Changing an antibody Fv against an addiction module antidote protein

The starting design is an antibody Fv, and its target is an addiction module antidote protein, or possibly one domain of it.

Target: MSEKLIPFDMAALLSSDEAISEYLSQVLSDGDTEEIIRALGHIARARGMTHIATESGLGRESLYKALSPGAKPRFDTVLRVIRALGVDLLVQPHAMTR

Starting design: VH: EVQLVESGGGLVQPGGSLRLSCAASGFTDSSYHIHWVRQAPGKGLEWVARIKMNTGAARYADSVKGRFTISADTSKNTAYLQMNSLRAEDTAVYYCARPDDYFEVYLSPFDYWGQGTLVTVSS VL: DIQMTQSPSSLSASVGDRVTITCRASQDHPPNIPLLVAWYQQKPGKAPKLLIYWVSYLQSGVPSRFSGSGSGTDFTLTISSLQPEDFATYYCQQYFFVPWTFGQGTKVEIK

The two are predicted to dock like this:
């Protein structure tokens, strides 16, 4: 009998506010713009795109476009999405740049 | 073809300093992490620090915060670990390591490892 | 911080044996969070080698006798039929929450 490997499940990994906060905080702290948009896309899909569209006040088609590969959404759009994810943005000084 | 090569290890007295280098070759993109992982003689693996090569952003284990600084020179595809205020418990083989898939770098473990460089902190 | 505790610390086995190594993540806060887990093999004087990632995915070039499983806080590496080249030390690692942490290792020795 062959062993069946458990497939990776992004929705299961990102099922809690703590996991979402950790992932997004890491990407925001050292990722480039494309990595940040990709991370927001992963989280939005895990939470449900229709739900996030409703909570952010974006149309569903606009949300898909904003989070598509290579997208360059306006910062106000990014903030709407982040707030719809149920997390707060916090700012800390860099230790190296103080 | 892909290689990570550590250098800069040696013998140093407590309170001293060393700078380690991790030269990466065979990669064409600077949008990735380099990590340092150390292993004390006869002991297990301990994650020390990471740097995002293209941004210079760094994260540290609590055991080294304030004493170690990780930095990058993207023109040379090289990460550096500046180790200050060294203690006997810092004695270890220091490996650099990185993921293969930088698209998912935050969700990928260490596909590539160097052969390590020994740091000995002793009187 | 999430601590990874391996069991056993060492074991003796014969070629052909089924070997099982376990790794348990601490539940500091919050409890029962999903984790990304990898397994590494290390031979004396060598760098570690990735065997398993994302709990259960086999790294390219790793023999199919190696498998990973688990969820929640409990994870397992299994070697279905131990081979002479499998005598080594094995480490689990969580790599989702910073700081990334390794188990203390399990040494697999020839009986």
């Amino acid at each position: 009998m062959s062993e069946k490997l458990i497939p990776f499940d992004m929705a299961a990994l990102l099922s809690s506010d703590e996991a979402i906060s950790e992932y997004l905080s890491q990407v925001l702290s050292d990722g480039d713009t494309e990595e940040i948009i990709r991370a927001l896309g992963h989280i939005a899909r895990a939470r449900g795109m229709t739900h996030i569209a409703t909570e952010s006040g974006l149309g569903r088609e606009s949300l898909y476009k904003a989070l598509s590969p290579g997208a360059k959404p306006r910062f106000d759009t990014v903030l709407r999405v982040i707030r719809a994810l149920g997390v707060d943005l916090l700012v800390q000084p860099h230790a190296m740049t103080r | 073809e892909v290689q990570l090569v550590e250098s800069g290890g040696g013998l140093v007295q407590p309170g001293g300093s060393l700078r380690l280098s991790c030269a990466a070759s065979g990669f064409t993109d600077s949008s990735y992490h380099i990590h340092w992982v150390r292993q004390a003689p006869g002991k297990g693996l301990e994650w020390v620090a990471r740097i995002k090569m293209n941004t210079g952003a760094a994260r540290y284990a609590d055991s080294v915060k304030g004493r170690f600084t990780i930095s990058a020179d993207t023109s040379k595809n090289t990460a550096y670990l500046q180790m200050n205020s060294l203690r006997a418990e810092d004695t270890a083989v220091y490996y650099c390591a990185r993921p293969d898939d930088y698209f998912e770098v935050y969700l990928s473990p260490f596909d590539y490892w160097g052969q390590g460089t020994l740091v000995t902190v002793s009187s | 911080d999430i601590q990874m505790t391996q069991s056993p610390s060492s074991l003796s086995a014969s070629v052909g044996d089924r070997v099982t190594i376990t790794c348990r993540a601490s539940q500091d806060h919050p409890p029962n969070i999903p984790l990304l887990v990898a397994w590494y093999q290390q031979k004396p004087g060598k760098a570690p080698k990735l065997l398993i990632y994302w709990v259960s995915y086999l790294q390219s070039g790793v023999p199919s006798r190696f498998s990973g499983s688990g969820s929640g806080t409990d994870f397992t590496l299994t070697i279905s039929s131990l081979q002479p080249e499998d005598f080594a030390t094995y480490y689990c690692q969580q790599y989702f929450f910073v700081p990334w942490t390794f188990g203390q290792g399990t040494k697999v020795e020839i009986k």

Antibody residues are marked HC (heavy chain) or LC (light chain) and numbered sequentially along each chain; unmarked residues are the target's. HC CDR-H2 meets Q26, S29, D30 and E35 with hydrogen bonds and salt bridges, while CDR-H3 lies against M10, L13 and the Y23 to D30 stretch. The LC loops cover F8, L13 and the helix from A19 to Q26. Every structure here is a model, and every effect on binding comes from a computed interface score, with no experiment behind it. Each step is compared with the working design, the best so far.

1. Q: HC S31 in CDR-H1 grazes D32 and E35; LC F96 in CDR-L3 packs against L13, A19 and Y23. What does HC S31D + LC F96Y do? A: It is predicted to diminish binding and is dropped. The tyrosine bonds to the A19 backbone but leaves L13 and Y23. The aspartate sits near E35, so charge repulsion may contribute.

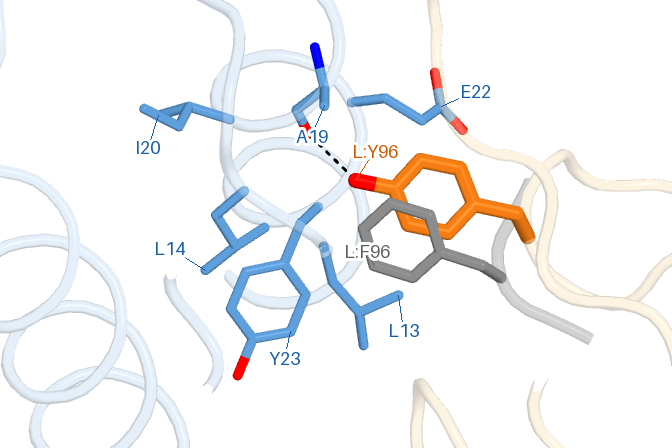
LC F96Y near L13, A19, E22 and Y23, with the old side chain gray, the new one orange and target residues blue. Throughout, dashed lines are the polar contacts of just the one model drawn; the description keeps to bonds found in a majority of the models.

2. Q: HC Y102 in CDR-H3 has no steady contact, and LC Y57 in CDR-L2 skims L5 through F8. How does HC S31R + HC Y102V + LC Y57F + LC F96S fare? A: It is predicted to be neutral and is not kept. The arginine forms salt bridges with D32 and E34, and LC F57 rests on L5 and P7, but LC S96 gives up its predecessor's packing. Gains may offset losses.

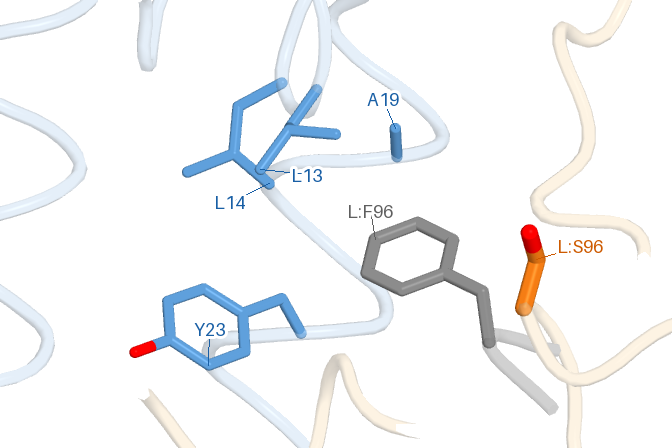
LC F96S beside L13, L14, A19 and Y23.

3. Q: HC T55 bonds to the D30 backbone. HC Y106 lies along Y23, Q26 and V27 and bonds to D30, and HC L107 touches M10, L13 and Y23. What follows from HC T55S + HC Y106F + HC L107V + LC F96L? A: The variant is far inferior by the score and is discarded. No reliable pose emerges. Trimming four contacting side chains at once may remove too much support.

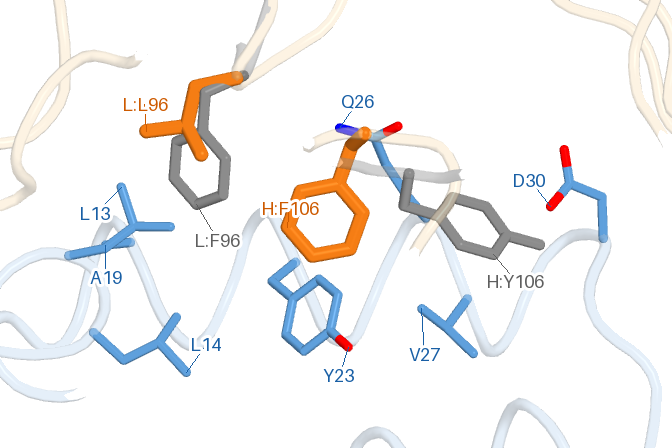
HC Y106F + LC F96L laid onto the earlier pose, near L13, Y23, Q26 and D30.

4. Q: LC F97 leans on E22. What about LC F97M? A: The predicted effect is neutral, so phenylalanine stays. Methionine packs against E22 too, suggesting that this contact needs no ring.

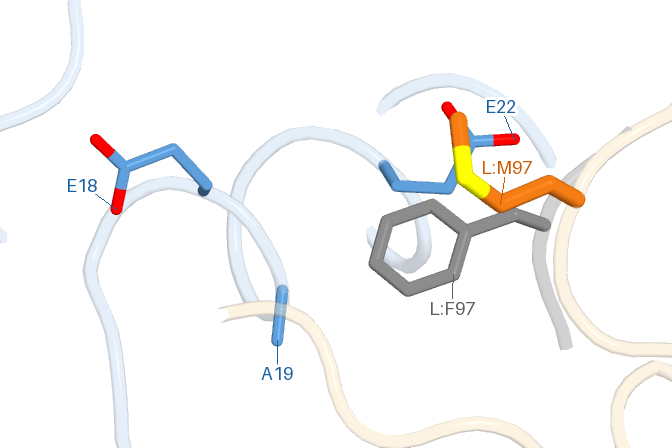
LC F97M beside E18, A19 and E22.

5. Q: HC S31 only brushes D32 and E35. What does HC S31P do? A: Predicted binding holds level, and serine stays. Proline rests against E35 without adding charge, apparently to little effect.

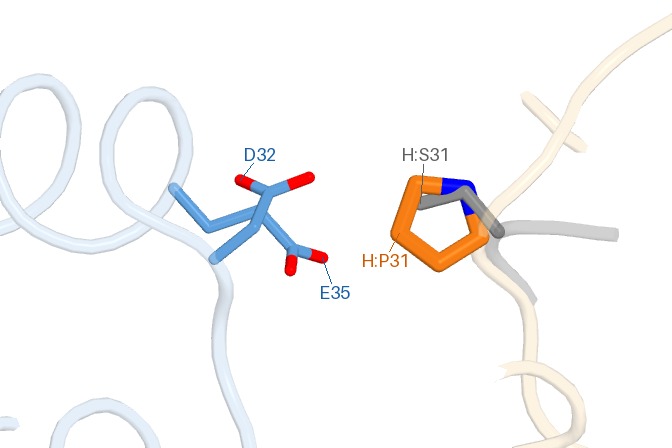
HC S31P near D32 and E35.

6. Q: HC F103 in CDR-H3 has a glancing contact with R38. How does HC F103Y compare? A: It is predicted to boost binding and becomes the working design. Tyrosine just reaches I6, and neighboring HC E104 now packs against R38. The loop may settle differently, though the tyrosine's own contacts do not explain the gain.

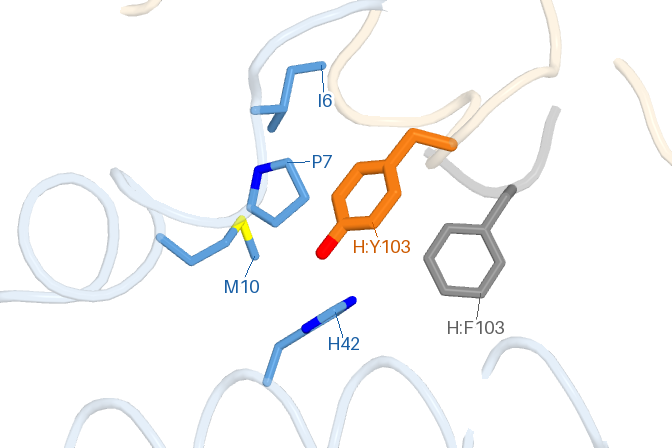
HC F103Y near I6, P7, M10 and H42, with the old binder laid onto the new pose.

7. Q: HC D101 has no stable contact, and HC Y102 grazes K4. What comes of HC D101E + HC Y102S? A: The pair is predicted to strengthen binding and is carried forward. Neither residue gains a firm contact, but HC H33 bonds to D30 and LC W54 packs on L5 and P7. The benefit is probably indirect and cannot be assigned to either change.

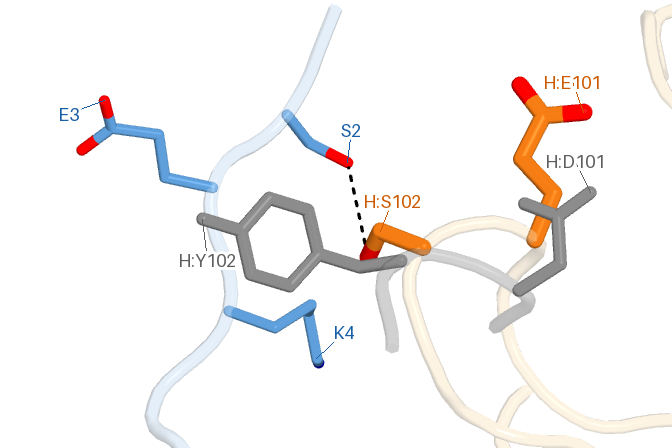
HC D101E + HC Y102S near S2, E3 and K4.

8. Q: HC Y106 bonds to D30 and the G31 backbone, and LC F96 covers L13, A19, E22 and Y23. What does HC Y106F + LC F96R do? A: It is predicted to be strongly deleterious and is rejected. The pose moves, HC F106 lacks both hydrogen bonds, and LC R96 leaves L13 and Y23. Losing the hydroxyl, placing a charge by a hydrophobic patch, or both could be responsible.

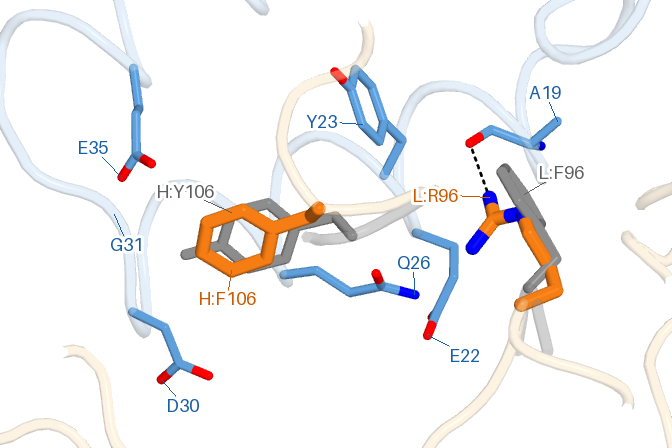
HC Y106F + LC F96R among A19, E22, Y23, Q26, D30 and E35.

9. Q: HC N54 in CDR-H2 bonds to D32, while LC W54 in CDR-L2 spans L5, I6 and P7. How does HC N54Y + LC W54E fare? A: Binding is predicted to weaken sharply, and the pair is dropped. In a shifted pose, the tyrosine finds no steady partner and the glutamate touches only F8. A carboxylate is probably a poor substitute for a broad ring on this nonpolar strip.

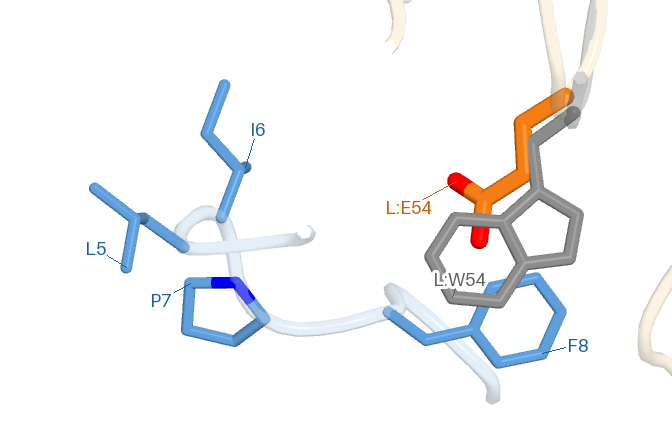
LC W54E beside L5, I6, P7 and F8.

10. Q: HC E104 forms a salt bridge with R38; HC I34, HC F110 and HC D111 make no lasting target contact. What about HC I34M + HC E104D + HC F110L + HC D111H? A: The set is superior by the score and joins the working design. HC D104 pairs backbone to backbone with L5, packs on I6 and bonds to H42, despite lying near E35. HC K52 switches its salt bridge from E35 to D32. The shorter acid may seat the loop better, though the other three changes, still without contacts, could matter too.

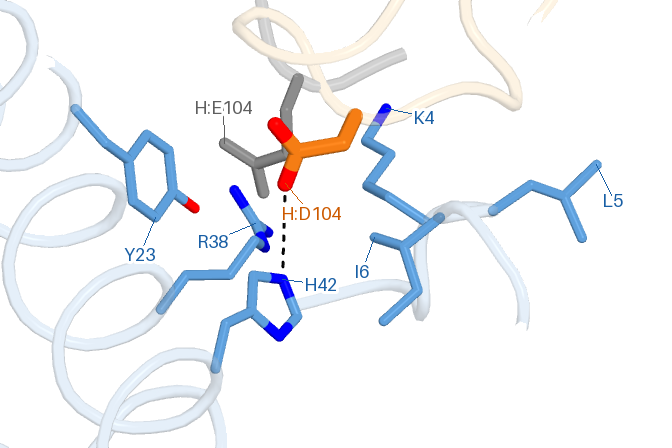
HC E104D among L5, I6, R38 and H42.

11. Q: HC K52 forms a salt bridge with D32, and HC T55 packs against that residue. What does HC K52H + HC T55S do? A: It is predicted to weaken binding and is set aside. Histidine bonds to E35 and serine keeps the D30 backbone bond, but both lose D32, as does HC N54. This acidic loop may prefer lysine's reach and charge.

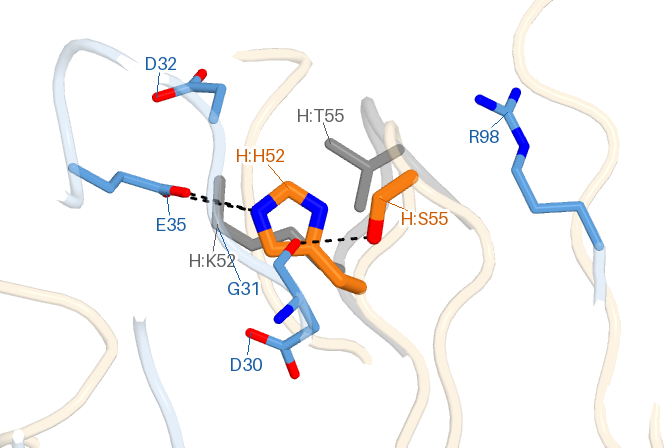
HC K52H + HC T55S near D30, G31, D32 and E35.

12. Q: HC S102 pairs with the L5 backbone, and HC Y103 packs against L5. What follows from HC S102E + HC Y103F? A: The two designs are about even by the score, so neither change is kept. Both contacts survive, plausibly because they need only a backbone and a ring. The hydroxyl added in step 6 seems dispensable in this setting.

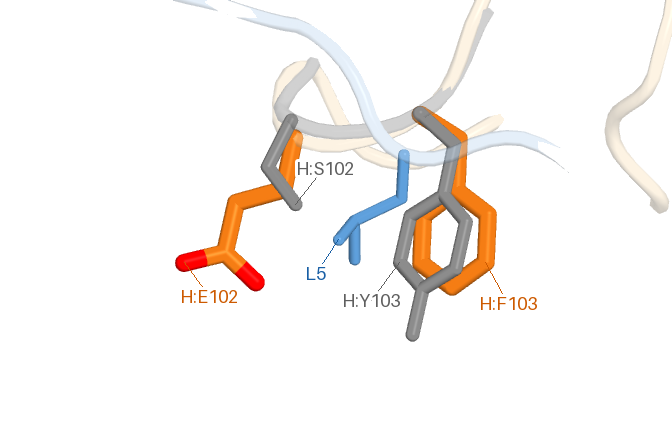
HC S102E + HC Y103F beside L5.

13. Q: HC T55 and HC Y106 both hydrogen bond to D30. How does HC T55Y + HC Y106K compare? A: It is inferior by the score and is dropped. Lysine keeps much of the packing and forms salt bridges with D30 and E35, while HC Y55 rests on G31 and D32 without the backbone bond. The new charge pairs apparently do not repay what is lost.

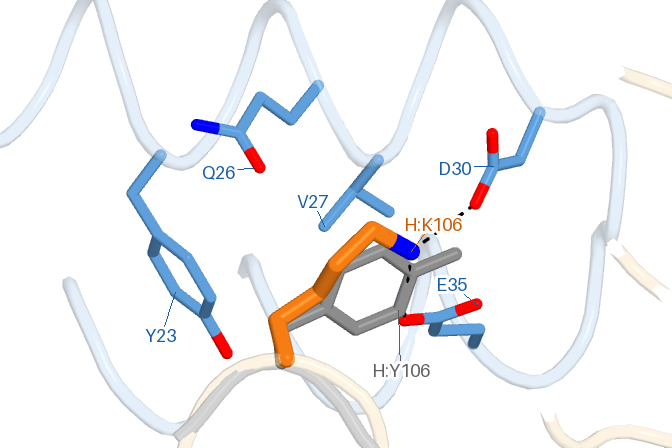
HC Y106K among Y23, Q26, V27, D30 and E35.

14. Q: HC Y103, HC D104 and LC W54 hold the L5 to P7 segment, and LC V98 meets E22 and Q26. What does HC Y103E + HC D104Y + LC W54I + LC V98H do? A: It is predicted to diminish binding greatly and is discarded. The pose shifts: HC E103 loses contact, HC Y104 lies on M10 and H42, LC I54 moves to F8, and LC H98 leaves Q26. The backbone bonds to K4 and L5 vanish, so release of the N-terminal segment is a likely cause.

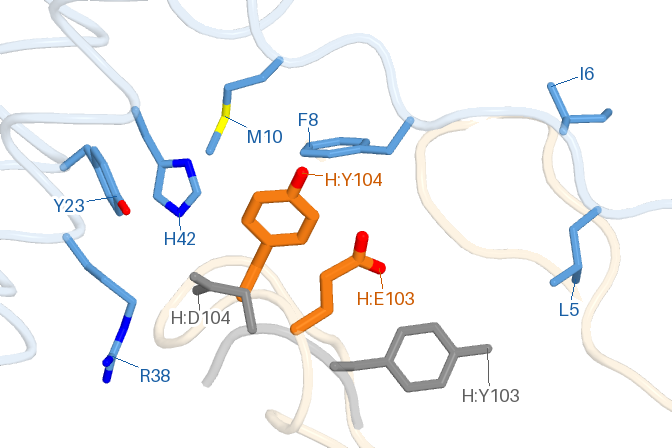
HC Y103E + HC D104Y near L5, I6, M10 and H42.

15. Q: HC S31 now hydrogen bonds to D32. What about HC S31T? A: It is predicted to be neutral and is not adopted. Threonine only skims D32 and E35, suggesting that the bond counts for little.

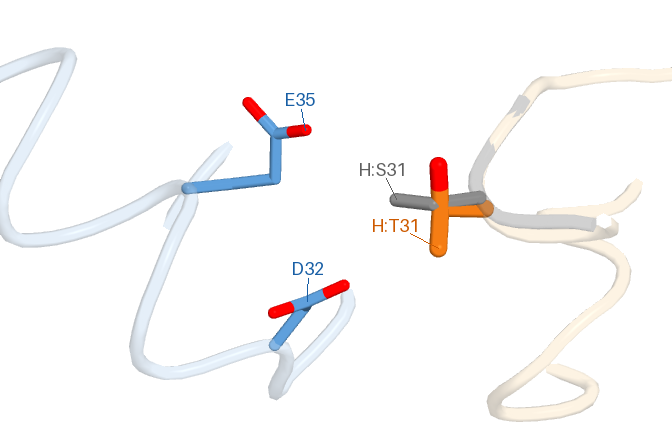
HC S31T near D32 and E35.

16. Q: HC Y103 touches L5, and LC P34 in CDR-L1 rests on A12 and L13. How does HC Y103W + LC P34L fare? A: The pair is predicted to be deleterious and is dropped. Tryptophan still meets L5, but leucine loses contact, and HC K52 and HC N54 let go of D32. The larger ring may disturb the fit, though neither change is isolated.

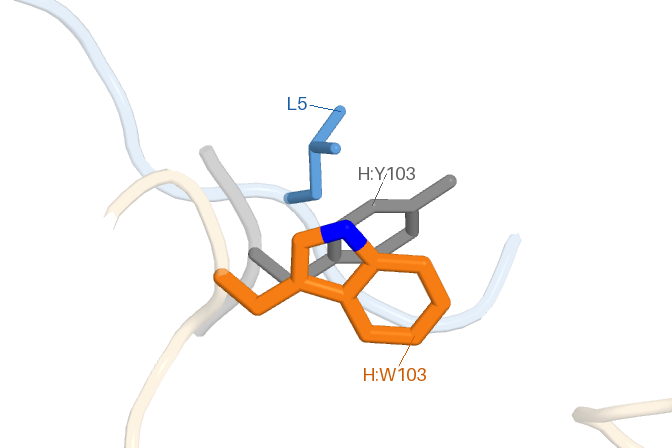
HC Y103W beside L5.

17. Q: HC S102 binds L5 through its backbone, and LC P34 contacts A12 and L13. What does HC S102N + LC P34D do? A: Predicted binding is essentially unchanged, and the working design stands. Asparagine preserves the backbone bond and aspartate touches only A12, so the proline's L13 contact seems expendable.

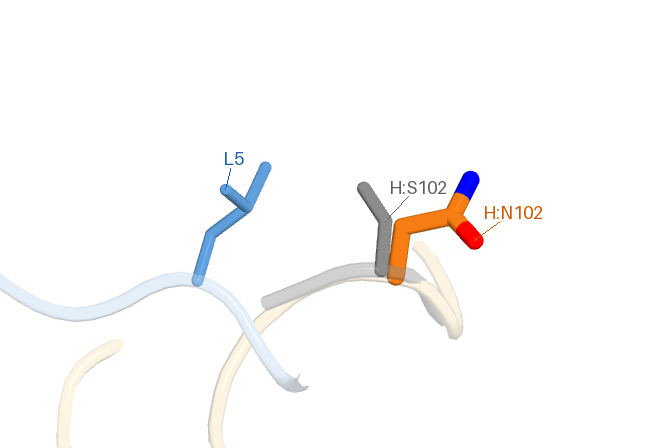
HC S102N beside L5.

18. Q: LC P34 sits against A12 and L13. What comes of LC P34Y? A: It is comparable by the score, and proline stays. Tyrosine covers the same two residues, so its extra bulk appears to add nothing.

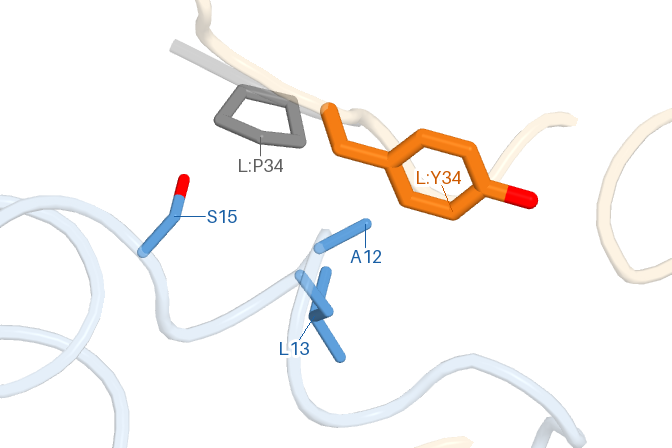
LC P34Y near A12, L13 and S15.

The best design is the one from step 10, carrying HC I34M + HC D101E + HC Y102S + HC F103Y + HC E104D + HC F110L + HC D111H. It is far superior to the start by the score, and its interface is modelled with confidence.

Best design: VH: EVQLVESGGGLVQPGGSLRLSCAASGFTDSSYHMHWVRQAPGKGLEWVARIKMNTGAARYADSVKGRFTISADTSKNTAYLQMNSLRAEDTAVYYCARPDESYDVYLSPLHYWGQGTLVTVSS VL: DIQMTQSPSSLSASVGDRVTITCRASQDHPPNIPLLVAWYQQKPGKAPKLLIYWVSYLQSGVPSRFSGSGSGTDFTLTISSLQPEDFATYYCQQYFFVPWTFGQGTKVEIK

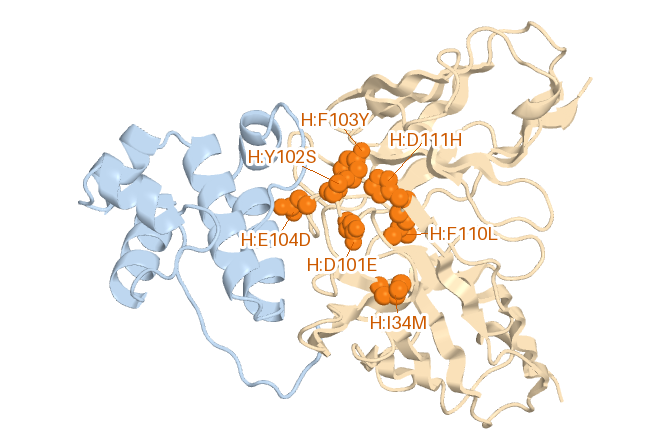
The whole final complex, with the target pale blue, the binder pale orange and side chains that differ from the start as orange spheres.

The predictions favor a binder that holds three regions, although most evidence comes from combined changes. Along K4 to P7, they favor CDR-H3 backbone pairing, tyrosine or phenylalanine at HC 103, a short acid at HC 104 reaching H42, and tryptophan at LC 54. At the acidic D30 to E35 region, they favor lysine at HC 52 and hydrogen bonding from HC N54 and HC T55. Across L13 and the A19 to V27 helix, they favor tyrosine at HC 106, which both packs and bonds to D30, and probably phenylalanine at LC 96, though serine is tolerated there in one combination.

HC 31, HC 102, LC 34 and LC 97 accept some variety with little predicted effect. The models argue against an acid at HC 31, against replacing the rings at HC 103, HC 106 or LC 54 with charged side chains, and against trimming several central contacts together.